# A helical minibinder for a thyroglobulin type-1 domain

The binder covers a mixed surface on a type-1 domain of human thyroglobulin: a helix rich in charged side chains, an aromatic patch, and neighboring loops with exposed backbone. The 93-residue minibinder meets this surface mainly through helix 3, with helix 1 alongside.

Target sequence: PTDCEKQRARMQSLMGSQPAGSTLFVPACTSEGHFLPVQCFNSECYCVDAEGQAIPGTRSAIGKPKKC

Starting binder: SDKEKQKKLLKLIKKTIKRNKKAFKKFLKKKSDKSIRKQAKKLYKENKKALRELKKQAKAAGPDDEDVRLEIRNALHQENVKFSSNLDKLLAQ

Structure prediction before any mutation:
């Protein structure tokens, strides 16, 4: 598995063992296992680089098409 | 290897600290209000402290604990998003 897939699996496992109401970021991965260029967390979406880190100045409200 | 992944994580944290410093400096060029600049400096200092703590945790865990590396990388993401979001809200004032 890729870095994105490993992080996703780890965070999904932790979320299942967390108290209700916990907020954890679970990355989205492409079918090829890379970080999806658009990620969303806490009702915001943004562009990420190849390492999955948010690019400053690219945020928008969730539910709007996001072009990265 | 685990050692390579450890080095990559430490480098990623360092790169993020530099990127956030650059974003903070750009913010200061856009805003002249003394109170707003002071608030931005507080956000930057809090973010820098949090990222330095993550770097310390990554070093302390060493190369052998992949689960900790994955968790630290996730915490780095969350801290970066929090800083970026708060700075953007402040810019809009």
């Amino acid at each position: 598995p890729t870095d994105c897939e490993k992080q996703r699996a780890r965070m999904q496992s932790l979320m299942g063992s967390q108290p209700a109401g916990s907020t954890l970021f679970v990355p989205a991965c492409t079918s090829e296992g890379h970080f999806l260029p658009v990620q969303c967390f806490n009702s915001e979406c943004y562009c990420v680089d190849a390492e999955g880190q948010a690019i400053p100045g690219t945020r928008s409200a969730i539910g709007k098409p996001k072009k990265c | 290897s685990d050692k390579e992944k450890q080095k990559k994580l430490l480098k990623l944290i360092k790169k993020t600290i530099k990127r956030n410093k650059k974003a903070f400096k750009k913010f200061l060029k856009k805003k002249s209000d003394k109170s707003i600049r002071k608030q931005a400096k507080k956000l930057y200092k809090e973010n820098k402290k949090a990222l330095r703590e993550l770097k310390k945790q990554a070093k302390a865990a060493g190369p052998d604990d992949e689960d900790v590396r994955l968790e630290i990388r996730n915490a780095l993401h969350q801290e970066n998003v929090k800083f970026s979001s708060n700075l953007d809200k402040l810019l809009a004032q």

Nothing here is measured in a laboratory: every structure and outcome is a computed prediction. Each round mutates the best design so far, the incumbent, and is judged against it.

## Beside the aromatic patch

Round 1 makes Q78E in helix 3, and predicted affinity rises far above that of the starting design. Both glutamine and glutamate rest against target Phe25 and Phe41, but glutamate adds a hydrogen bond to the Phe25 backbone. A carboxylate is a strong acceptor for a backbone NH, which plausibly explains the gain. Binder Val81 also comes to touch target Phe41. Q78E is carried forward.

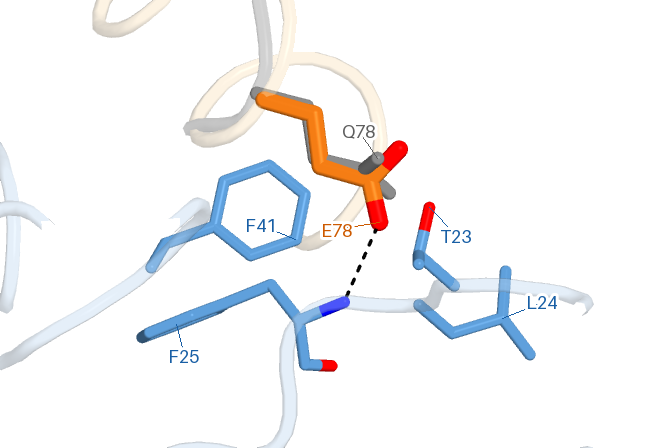
Q78E is shown with the old side chain in gray, the new one in orange, and target Thr23, Leu24, Phe25 and Phe41 in blue. Each close-up shows one of several predicted models, with close polar atoms joined by dashes; the text follows the consensus of the predictions, so the two can differ.

## Outside the contact surface

In round 2, the K3A variant looks like neither a better nor a worse binder than the incumbent in the prediction. Neither lysine nor alanine at this helix 1 position holds a lasting contact with the target. Binder Lys3 stays.

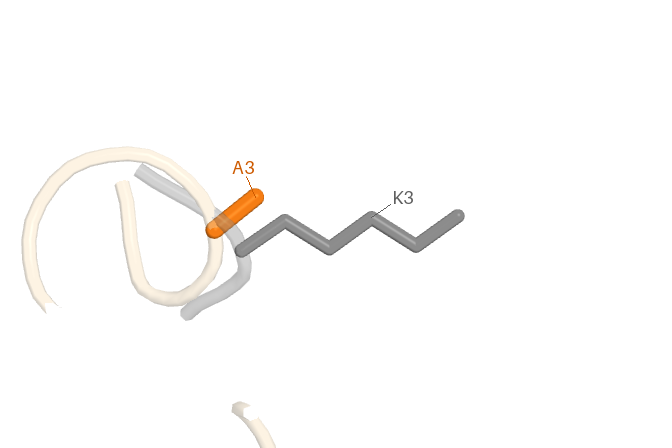
K3A is shown, with no target residue near enough to draw.

Round 3 tries K56R in helix 2, and the variant is predicted to bind about as tightly as the incumbent. One positive side chain replaces another, and neither engages the target. The mutation is set aside.

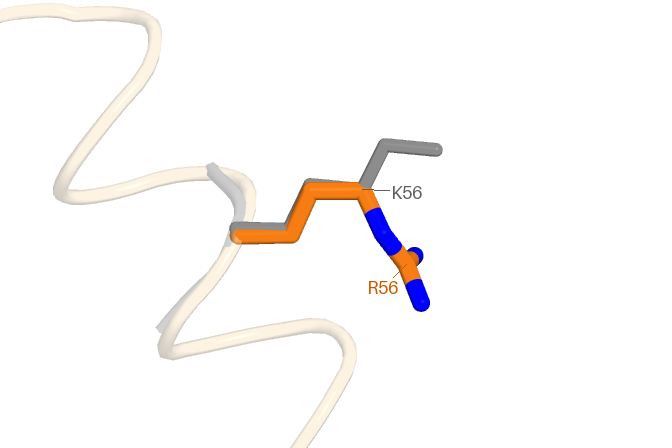
K56R appears without any target residue in drawing range.

## Along the face of helix 3

Round 4 combines K15S, N74S and E78Q, with a computed effect that is slightly unfavorable for binding. Binder position 15 has no stable partner before or after. The shorter Ser74 keeps asparagine's hydrogen bonds to target Gln7 and the Phe25 backbone, but no longer packs against Phe25. Binder Gln78 here retains its backbone hydrogen bond. Looser packing or the missing carboxylate could account for the small loss, and the incumbent stands.

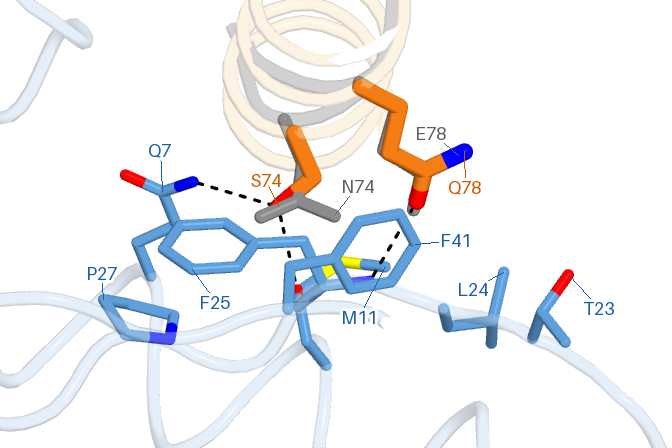
N74S and E78Q are shown near target Gln7, Met11, Phe25 and Phe41.

Round 5 joins N74S and E78Q with D88E, and predicted affinity sinks below the incumbent's. Binder positions 74 and 78 behave much as in round 4. Glu88 preserves aspartate's salt bridge to target Arg59 and adds a hydrogen bond to the backbone of target Gly57, while binder Arg73 loses its salt bridge to target Glu51. No single mutation can be blamed, and none is kept.

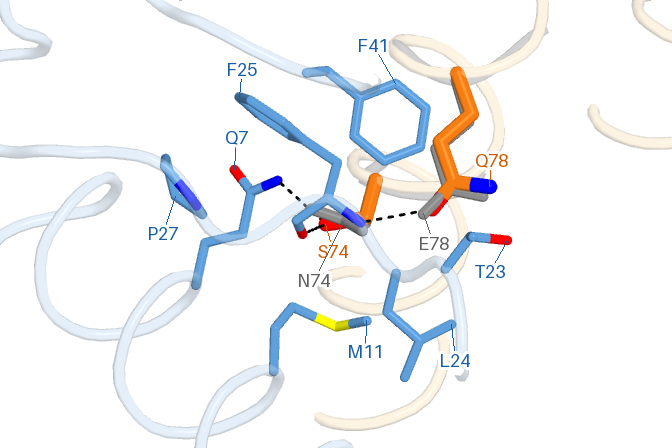
N74S and E78Q are drawn with target Gln7, Met11, Leu24, Phe25 and Phe41.

In round 6, the modelled D67Y variant looks no better and no worse than the incumbent. Binder Asp67 lies against target Arg10 and pairs with its charge; tyrosine keeps only the packing. That salt bridge seems dispensable, perhaps because binder Glu71 also pairs with the same arginine. Asp67 remains.

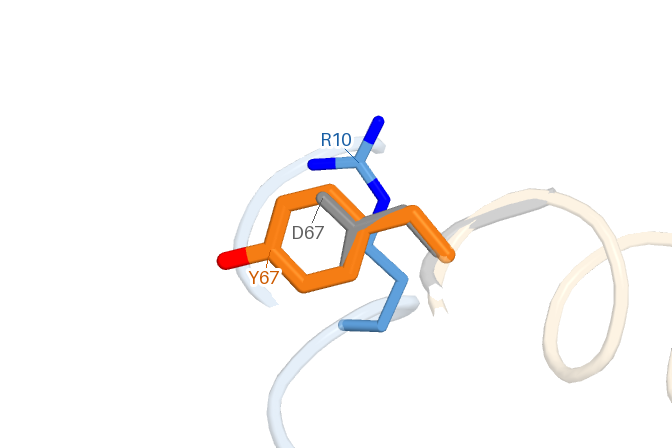
D67Y is shown beside target Arg10.

Round 7 introduces H77G, and the variant is predicted to bind far less tightly than the incumbent. Binder His77 nestles against target Phe25 and Tyr46, hydrogen bonding to Tyr46 and the backbone of target Gly52. Glycine gives up all of this and merely grazes target Gln53. The ring probably supplies both shape and polar complementarity, and glycine may also weaken the helix. Histidine is retained.

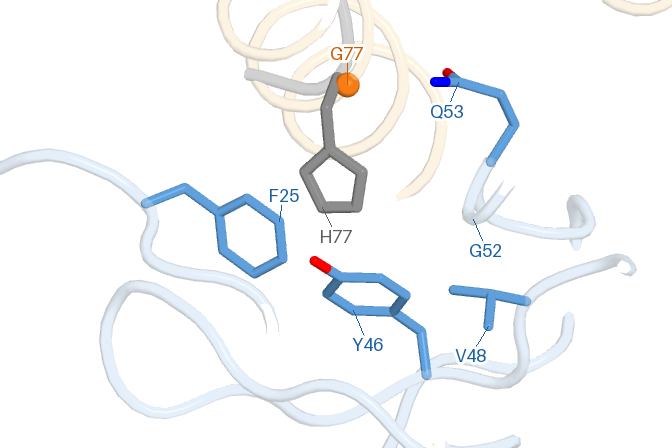
H77G is shown among target Phe25, Tyr46, Val48, Gly52 and Gln53.

## The flanks of the interface

Round 8 brings together K5R, D67E and V68A, and the computed effect is neutral for binding. Binder Arg5, like lysine, puts a positive charge near target Lys6. Glu67 maintains the salt bridge to target Arg10, and binder position 68 has no persistent contact either way. With the interface chemistry little changed, the incumbent stays.

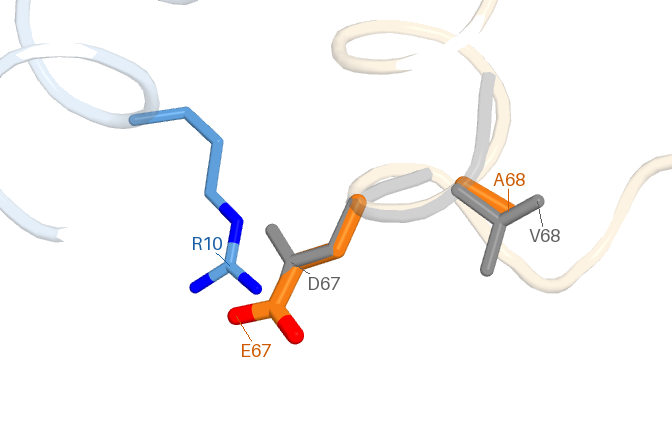
D67E and V68A are drawn with target Arg10.

Round 9 makes I17L, A23L and K48R, and predicted affinity edges slightly above the incumbent's. In helix 1, Leu23 reaches target Pro56, which alanine does not. Binder positions 17 and 48 have no regular target partner before or after. Nonpolar contact with the proline ring is a reasonable explanation, although A23L is never tested alone. All three mutations are carried forward.

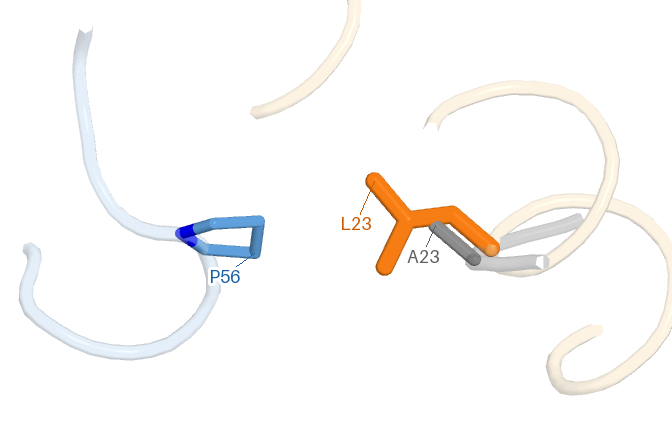
A23L is shown next to target Pro56.

In round 10, the S85W variant looks, by prediction, about as good a binder as the incumbent. Ser85 in helix 3 hydrogen bonds to target Glu44 and touches target Arg59. Tryptophan does both and also leans on Glu44, so this site appears to accommodate bulk without rewarding it. Serine stays.

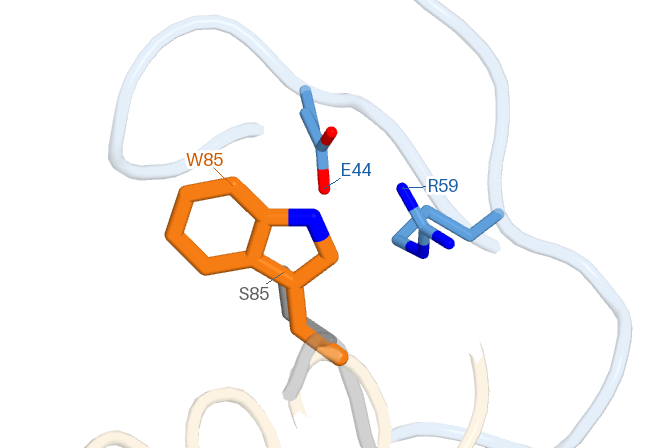
S85W is shown with target Glu44 and Arg59.

## The target's Phe25 loop and charged helix

Round 11 tests E78Q alone, and the variant is expected to bind far less tightly than the incumbent. Glutamine still contacts target Phe25 and Phe41 but loses the backbone hydrogen bond, mirroring round 1. The milder losses in rounds 4 and 5, where binder Gln78 keeps that bond alongside Ser74, suggest that the bond itself matters. Glu78 is retained.

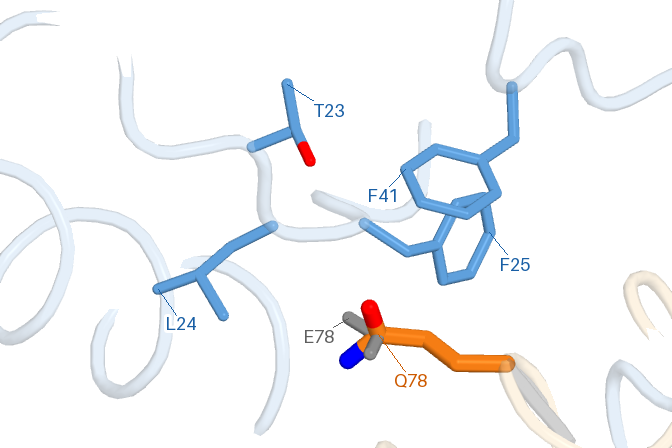
E78Q is shown against target Thr23, Leu24, Phe25 and Phe41.

Round 12 places K5Y in helix 1, and the computed effect is favorable for binding. Binder Lys5 sits near the like charge of target Lys6, whereas the neutral tyrosine lies against target Asp3. Binder Arg73 also regains a salt bridge to target Asp3 and contact with target Phe35. Relief of repulsion, new packing, or both may be responsible; arginine in round 8 offers neither at this position. K5Y joins the incumbent.

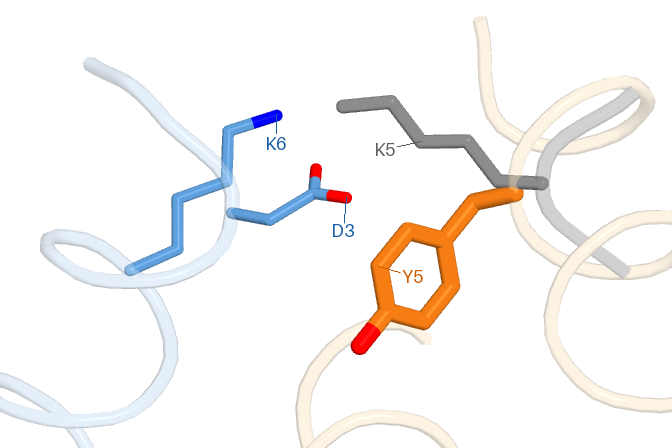
K5Y is shown near target Asp3 and Lys6.

Round 13 combines Y5K, L23V and E78Q, and predicted affinity falls far below the incumbent's. Binder Val23 still touches target Pro56, but Lys5 again faces target Lys6, and Gln78 loses its hydrogen bond to target Phe25. Earlier single mutations favor tyrosine and glutamate at these two positions, so the reversions probably explain most of the drop. The variant is discarded.

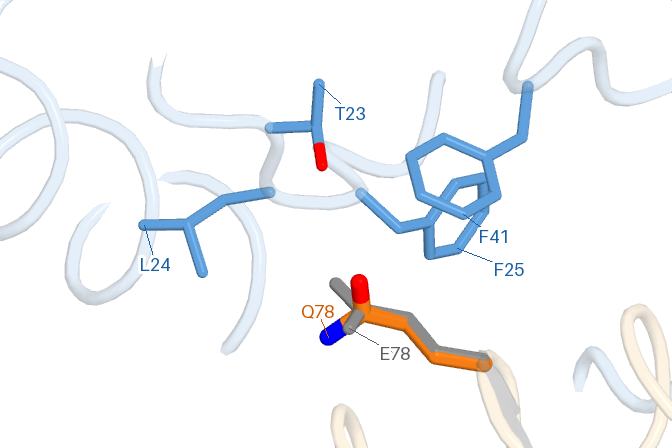
E78Q is drawn beside target Thr23, Leu24, Phe25 and Phe41.

In round 14, the modelled E66D variant looks like neither a stronger nor a weaker binder than the incumbent. Glu66 in helix 3 forms a salt bridge with target Lys6 that the shorter aspartate does not sustain. The pair apparently contributes little, as is common when water competes for charges. Glu66 stays.

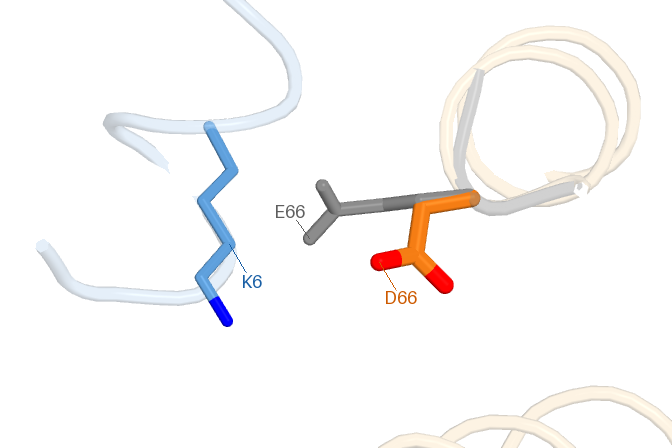
E66D is shown with target Lys6.

## The interface as a whole

The best design comes from round 12. It carries K5Y, I17L, A23L, K48R and Q78E, has a confidently modelled interface, and is predicted to bind far better than the start.

Final binder: SDKEYQKKLLKLIKKTLKRNKKLFKKFLKKKSDKSIRKQAKKLYKENRKALRELKKQAKAAGPDDEDVRLEIRNALHEENVKFSSNLDKLLAQ

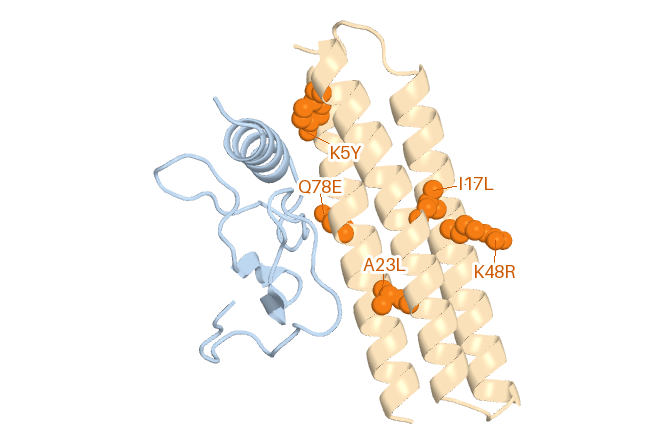
The final complex shows the target in pale blue, the binder in pale orange, and side chains that differ from the start as orange spheres.

The predictions favor a binder that meets the target's aromatic patch with side chains able both to pack and to hydrogen bond. Binder position 77 is best served here by histidine, against target Phe25 and Tyr46, and position 78 by glutamate, bonded to the Phe25 backbone. Binder Leu70, Glu71, Arg73 and Asn74 supply surrounding contacts, though none is tested alone.

On helix 1, the predictions prefer tyrosine to a positive charge at position 5 and, more tentatively, leucine at 23 against target Pro56. Binder positions 66, 67 and 85 tolerate the replacements tried without benefit. The choices to avoid are removing the side chain at 77, using glutamine at 78, and placing a positive charge beside target Lys6.